Mutational analysis of a minibinder against a thioredoxin-like protein

The target was a thioredoxin-like fold domain-containing protein from Betaproteobacteria, and the binder was a 65-residue miniprotein.

Target sequence: MAHRKPSLVHPIDESDHALGSPDAPIAVVEYADFECPYCAEAAPGIRLMLARYGGQVRYAFRHFPLEDVHPHALAAAEASECAAAQGQFWPMHDLLYRRQGKLTRTDLNGYAREVGLEAKRFEREMNGQAYVEKIREQYRVGRQSRVRSTPGIFVNGQLLDVAFDLQVLYDAIDAAS

Starting binder sequence: MSAVEINLLQLMGFSKEEAIEPAKELLKPWYSEEKMREALNRLVEKGEVEESREEFEELIEFLYR

Predicted complex (target, then binder):
């Protein structure tokens, strides 16, 4: 079977927001936007994928805010990084998707309280855009990796070619197994 | 096929006993009972869950009691 060339520029490393075993033989990387409806639809299926494949898959979430079309995507990404700094990335990640119609700054402040963040730190880091450079670097590297729309999902460094059908993800993992 | 339909089909990769916790932890927080039942009905209409239908109906009933 002929392999496609991997287009993923930056493999998973210890700086990623990752789930699954660090020793897993299959790497899944997602470039995503919290205001993208397709990304929100993919999120529960990705969690089920991790449960189904056990220690065989390591998954990493990376930012790809489509700022030209999604007015709240950057701020939502920043809120998730503020939450990450306080150990709450995944609870905030899930909340941002489940409440995707409500991503104003007032909404994000409320979510920070819901997941138990220290409010003064959250407000300072949001106001100062403490994590925007990280987010924009991930966007740039995603573009270099040939991501053009979200979700951009890689299995072992190869970008999936279909419009965000989770069955394609499961099939790709099965083929790599 | 919708994301919820695909996720229901992926539960077939678990044994019946093993499907309960992933469904409860990973699908129930995201989908209402109505959305899950609509997805099951669409899978039945498409012929995707002919022999498993009753098992999925029982799982959904259990999850949303």
């Amino acid at each position: 079977m002929a392999h496609r060339k991997p287009s993923l520029v930056h493999p998973i490393d210890e700086s990623d927001h990752a789930l699954g075993s660090p020793d897993a033989p299959i790497a899944v990387v997602e470039y995503a936007d919290f205001e993208c409806p397709y990304c929100a639809e993919a999120a529960p299926g990705i969690r089920l994928m991790l449960a189904r494949y056990g220690g065989q898959v390591r998954y990493a979430f990376r930012h790809f805010p489509l700022e030209d079309v999604h007015p709240h995507a950057l701020a939502a990404a920043e809120a998730s990084e503020c939450a990450a700094a306080q150990g709450q990335f995944w609870p905030m990640h899930d909340l941002l998707y489940r409440r995707q119609g409500k991503l104003t700054r007032t909404d994000l402040n409320g979510y920070a309280r819901e997941v138990g963040l220290e409010a003064k730190r959250f407000e300072r880091e949001m106001n100062g855009q403490a994590y925007v450079e990280k987010i924009r670097e991930q966007y740039r590297v995603g573009r270099q990796s040939r991501v053009r729309s979200t979700p951009g999902i890689f299995v072992n460094g190869q970008l999936l070619d279909v419009a965000f059908d989770l069955q394609v993800l499961y099939d790709a993992i099965d083929a790599a197994s | 096929m919708s994301a919820v339909e695909i996720n229901l089909l992926q539960l077939m990769g678990f044994s019946k006993e093993e499907a309960i916790e992933p469904a409860k932890e990973l699908l129930k927080p995201w989908y209402s009972e109505e959305k899950m039942r609509e997805a099951l009905n669409r899978l039945v209409e498409k012929g995707e869950v002919e022999e498993s239908r009753e098992e999925f109906e029982e799982l959904i009933e259990f999850l949303y009691r």

The site was largely helical. It comprised a target helix bearing Glu41, Pro44, Arg47, Leu48 and Arg52, flanked by Asp94, Tyr97 and Arg98 on one side and by Asp165, Leu166, Gln167 and Tyr170 on the other. The binder approached it with its first two helices and adjoining loops. All structures and binding effects were computed, not measured. Each mutant was compared with the parent sequence, meaning the best design up to that point.

1. With Leu11Arg, in the binder's first helix, the predicted affinity for the target fell. Leu11 had rested against target Leu48, whereas the mutant could not be placed reliably. A charged side chain was probably a poor partner for this nonpolar patch, which also lay near the like charge of target Arg52.

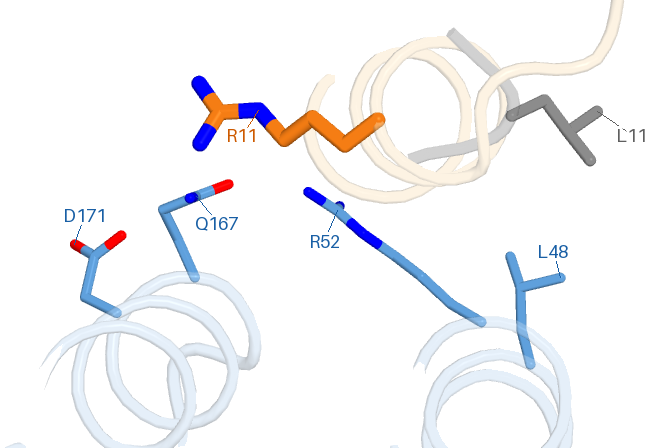
Leu11Arg overlaid on the parent pose near target Leu48 and Arg52, with the old side chain in gray, the new one in orange and target residues in blue. In every panel, a dashed line is a polar contact in that particular model; the discussion ignores those that don't recur across predictions.

2. The predicted effect of Trp30Val, in the binder's second helix, was weaker binding. The tryptophan had spanned target Ala43, Pro44, Asp94, Tyr97 and Arg98, and no dependable pose emerged without it. Valine was presumably too small to cover the same surface as the broad indole ring.

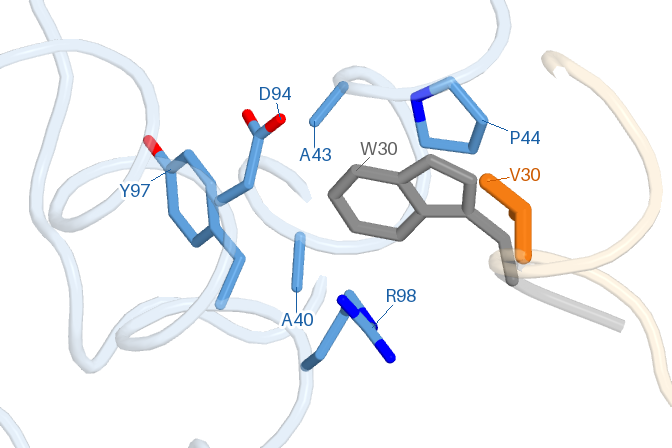
Trp30Val overlaid on the parent pose near target Ala43, Pro44, Asp94, Tyr97 and Arg98.

3. The Leu26Ile mutant, altered in the second helix, was predicted to bind far more strongly than the parent sequence. Isoleucine kept the leucine's contacts with target Arg47 and Leu48 and also reached Pro44, although binder Leu11 lost contact with target Leu48. Since the two residues are isomers, the gain probably reflected shape, with branching nearer the backbone suiting this surface. The mutation was carried forward.

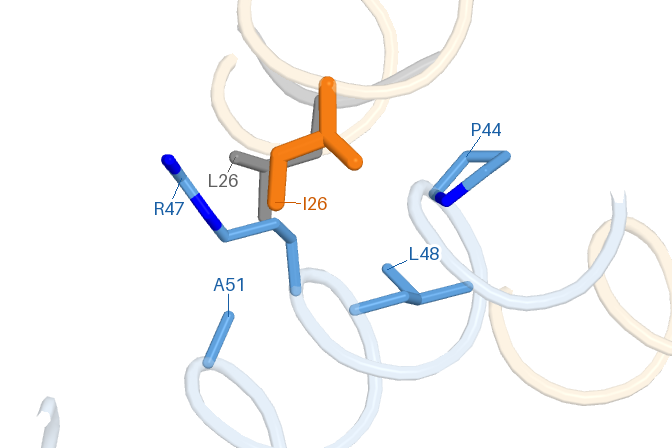
Leu26Ile beside target Pro44, Arg47, Leu48 and Ala51.

4. Versus the parent sequence, Tyr31Ser was expected to bind far worse. Tyr31, in the loop after the second helix, had lain against target Pro44, and the serine mutant had no well-defined binding mode. Aromatic rings stack favorably on proline, an interaction that a small polar side chain probably could not replace.

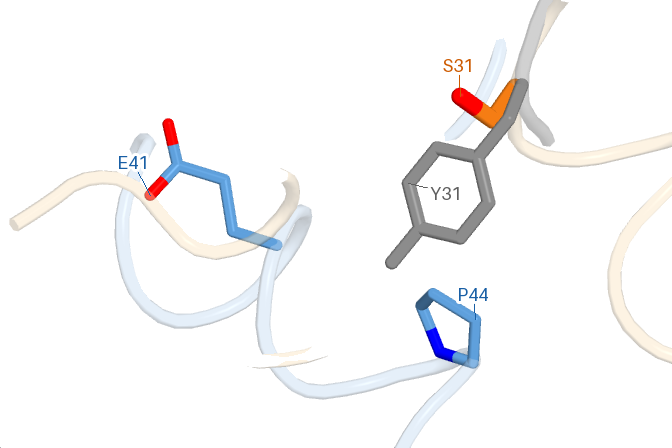
Tyr31Ser beside target Glu41 and Pro44.

5. Ile6Arg, in the first helix, was predicted to be beneficial for binding. Isoleucine had made packing contacts with target Leu166, Gln167 and Tyr170. Arginine still lay along the last two, while adding a salt bridge to Asp165 and a hydrogen bond to Gln167. Its long stem and charged tip appeared to suit this partly polar edge of the site, and the mutation was retained.

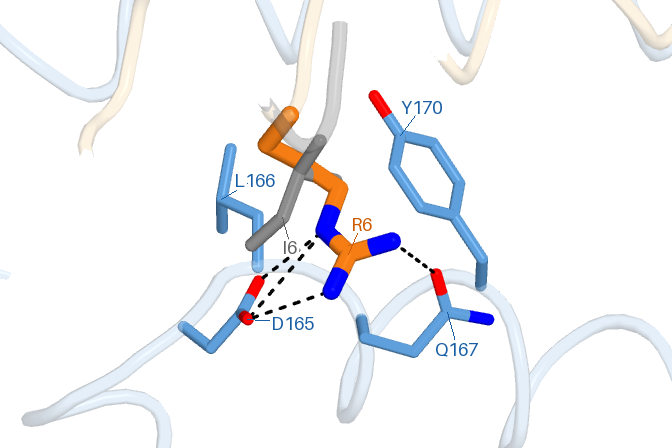
Ile6Arg beside target Asp165, Leu166, Gln167 and Tyr170.

6. With Ile26Leu, Leu27Glu and Pro29Arg together in the second helix, the computed affinity fell sharply. In the parent, binder Ile26 and Leu27 both contacted target Leu48, and the backbone of binder Pro29 was hydrogen bonded to target Arg98. The mutant gave no reliable pose. A carboxylate against target Leu48 and a positive charge near Arg98 were both plausible liabilities, but the three effects could not be separated.

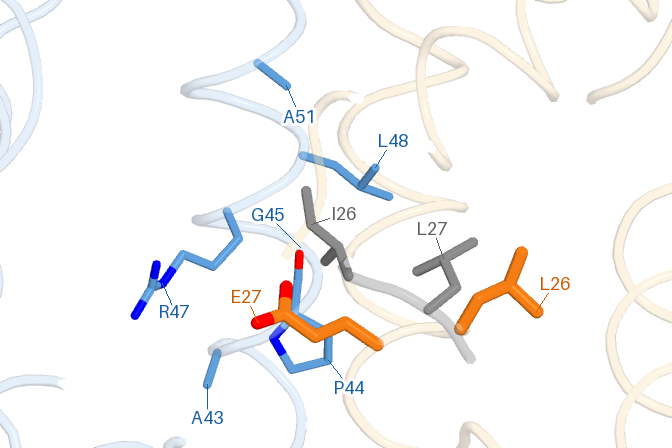
Leu27Glu and Ile26Leu overlaid on the parent pose near target Pro44, Arg47 and Leu48.

7. The predicted effect of combining Met1Arg, Arg6Met and Trp30Val was weaker binding. The binder's N-terminal residue only grazed the target in either form. Met6 lay against target Leu166 and Gln167 without the arginine's salt bridge or hydrogen bond, and Val30 kept only target Pro44 of the tryptophan's partners. Trp30Val had been unfavorable alone and probably contributed, although its share here was unknown.

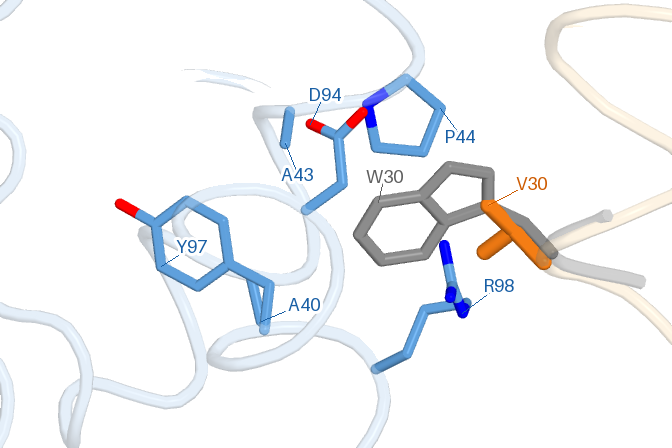
Trp30Val beside target Ala43, Pro44, Tyr97 and Arg98.

8. The Phe14Tyr mutant, altered in the loop after the first helix, was predicted to bind less strongly than the parent sequence. Phenylalanine had packed against target Ala51 and Arg52, whereas tyrosine instead formed a hydrogen bond to the Arg52 backbone. In this background, the new bond apparently did not repay the lost packing.

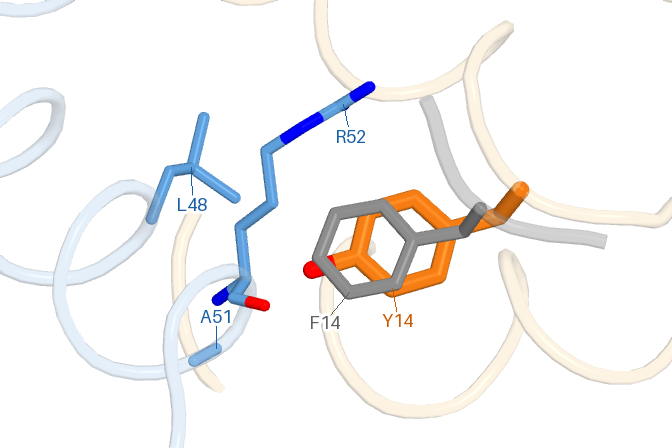
Phe14Tyr beside target Leu48, Ala51 and Arg52.

9. Versus the parent sequence, the combination of Asn7Tyr, Ile26Leu and Pro29Ile was modelled as binding much worse. The mutations replaced a first-helix contact with target Leu48, the isoleucine lying across target Pro44, Arg47 and Leu48, and the proline whose backbone bonded to target Arg98. The mutant's position on the target was uncertain, so its contacts offered no explanation.

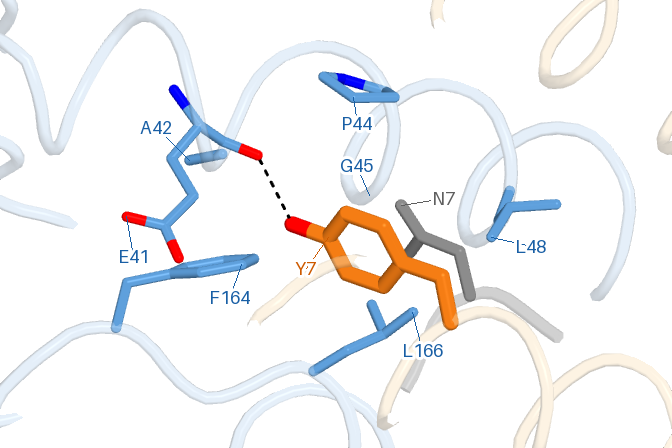
Asn7Tyr beside target Glu41, Pro44, Gly45, Leu48 and Leu166.

10. The reversion Ile26Leu alone was expected to be detrimental to binding. Leucine kept target Arg47 and Leu48 but no longer reached Pro44. Binder Gln10, Leu11 and Phe14 all gained contact with target Leu48, without offsetting the change. This supported the preference for isoleucine seen in mutant 3 and showed that additional contacts did not necessarily improve the prediction.

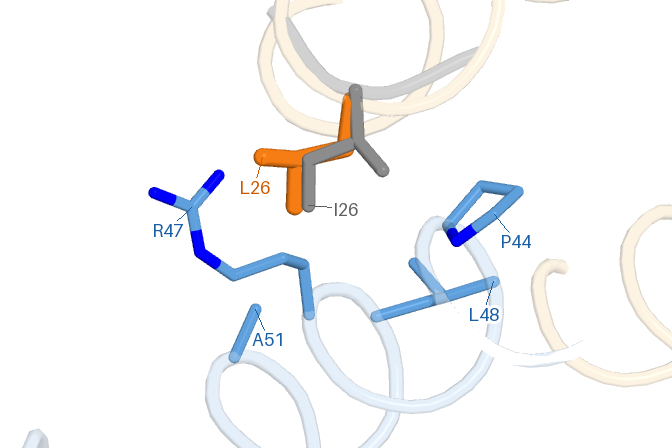
Ile26Leu beside target Pro44, Arg47, Leu48 and Ala51.

11. With Asn7Arg, Phe14Met and Ile26Val, the predicted affinity dropped steeply. The original residues had together covered target Pro44, Arg47, Leu48, Ala51 and Arg52, and no convincing pose was found for the mutant. It placed a charge near target Leu48, removed an aromatic ring and shortened binder residue 26, any of which might have disturbed packing along the target helix.

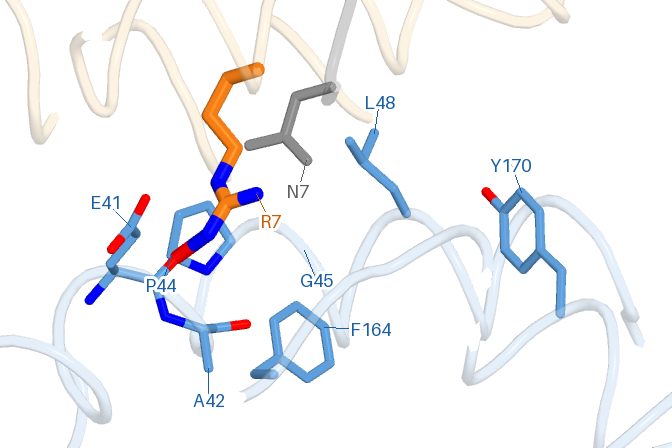
Asn7Arg beside target Glu41, Pro44, Gly45, Leu48 and Tyr170.

12. The computed effect of Ala3Arg, Arg6Trp and Pro29Asp together was much weaker binding. In the first helix, Arg3 kept the alanine's contact with target Glu41 and added a hydrogen bond to the backbone of target Phe164. Trp6 lay on target Leu166 and Tyr170 but lost the polar bonds to Asp165 and Gln167. Asp29 only brushed target Arg98, without the earlier backbone hydrogen bond, and binder Phe14 exchanged target Ala51 for Leu48. The lost polar bonds may have outweighed the new one, but no mutation was isolated.

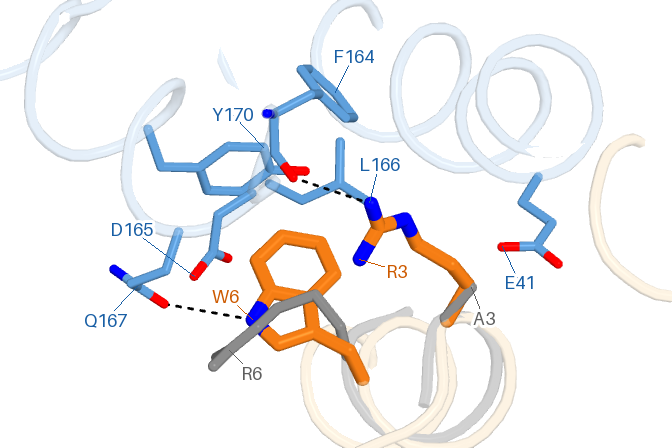
Arg6Trp and Ala3Arg beside target Glu41, Phe164, Asp165, Leu166, Gln167 and Tyr170.

13. The mutant combining Gln10Glu, Phe14Tyr and Pro22Ile was predicted to bind far more strongly than the parent sequence. In the first helix, Gln10 had hydrogen bonded to target Arg52 and rested on Tyr170. Glu10 formed a salt bridge with Arg52, added a hydrogen bond to Tyr170 and packed against both Tyr170 and Leu48. Binder Tyr14 made only marginal contact, as did second-helix residue 22 before and after mutation. Binder Arg6 gained target Leu166 but lost its hydrogen bond to Gln167, and binder Ile26 lost target Pro44. The new charge pair was the most plausible source of the gain, particularly as Phe14Tyr alone had been unfavorable, but Gln10Glu was not tested separately. All three mutations were carried forward.

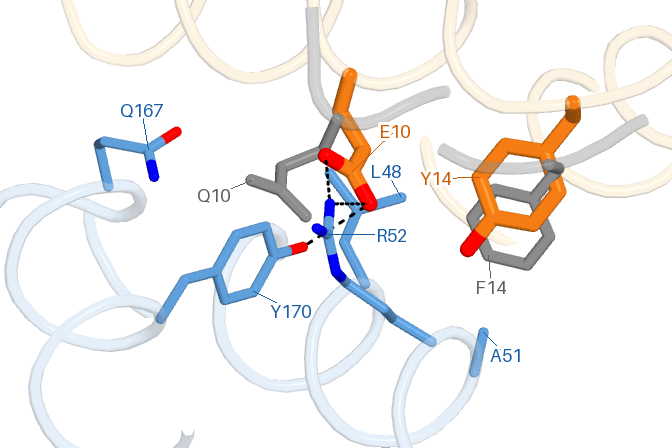
Gln10Glu and Phe14Tyr beside target Leu48, Ala51, Arg52 and Tyr170.

14. Versus the parent sequence, Asn7Tyr was expected to bind about equally well. Asparagine had contacted target Leu48, whereas tyrosine also covered Pro44, Gly45 and Leu166 and hydrogen bonded to the Glu41 backbone. Binder Ala3 and Ile26 regained target Glu41 and Pro44, respectively. However, binder Arg6 lost its salt bridge to target Asp165, and binder Leu27 left target Leu48. The gains and losses apparently cancelled, and the parent sequence was kept.

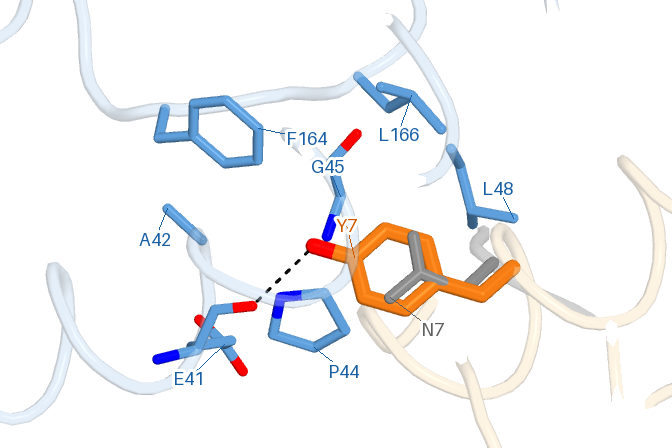
Asn7Tyr beside target Glu41, Pro44, Gly45, Leu48 and Leu166.

15. Arg6Tyr was predicted to be detrimental to binding. Arginine had paired with target Asp165 and packed along Leu166 and Gln167, whereas tyrosine merely rested against Asp165. The neutral, rigid ring seemed unable to reproduce either the charge pairing or the extended packing.

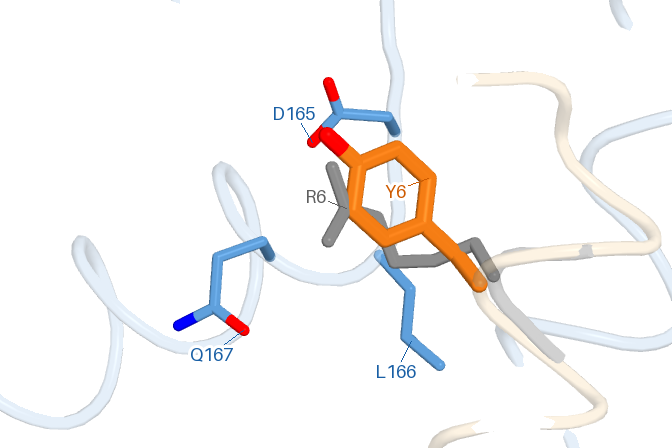
Arg6Tyr beside target Asp165, Leu166 and Gln167.

The best design overall was mutant 13, which carried Ile6Arg, Gln10Glu, Phe14Tyr, Pro22Ile and Leu26Ile. It had a confidently modelled interface and was predicted to bind far better than the starting design.

Final binder sequence: MSAVERNLLELMGYSKEEAIEIAKEILKPWYSEEKMREALNRLVEKGEVEESREEFEELIEFLYR

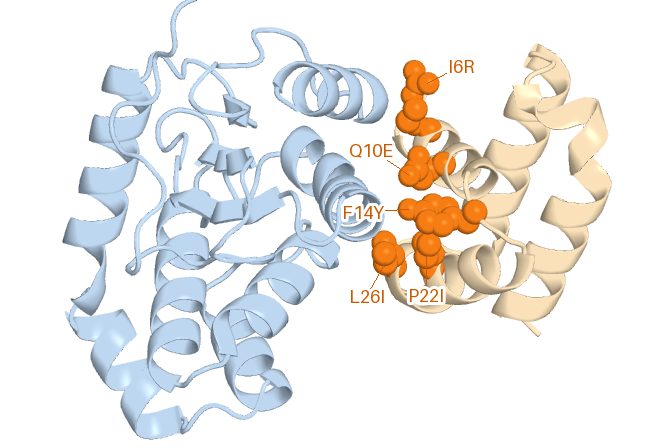
The final complex, with the target in pale blue, the binder in pale orange and side chains that differ from the start as orange spheres.

For this target, the predictions favored close packing along the helix bearing Pro44 and Leu48, with complementary charges alongside. Binder Asn7, Glu10, Ile26 and Leu27 surrounded target Leu48, and isoleucine was preferred to leucine at position 26. Large aromatic residues were favored at binder position 30, across target Ala43, Pro44, Asp94, Tyr97 and Arg98, and at position 31, near Pro44. Arginine at binder position 6 suited target Asp165, and glutamate at position 10 appeared to suit target Arg52 and Tyr170, although that evidence came from a combined mutant. Binder Pro29 supplied a backbone hydrogen bond to target Arg98, and every mutant that replaced it fared much worse, though always with other mutations present.

The predictions disfavored small residues at binder positions 30 and 31, arginine at position 11, and the uncharged residues tested at position 6. Extra bulk at position 7 brought no net benefit, and added contacts or hydrogen bonds generally did not help when established interactions were lost in exchange.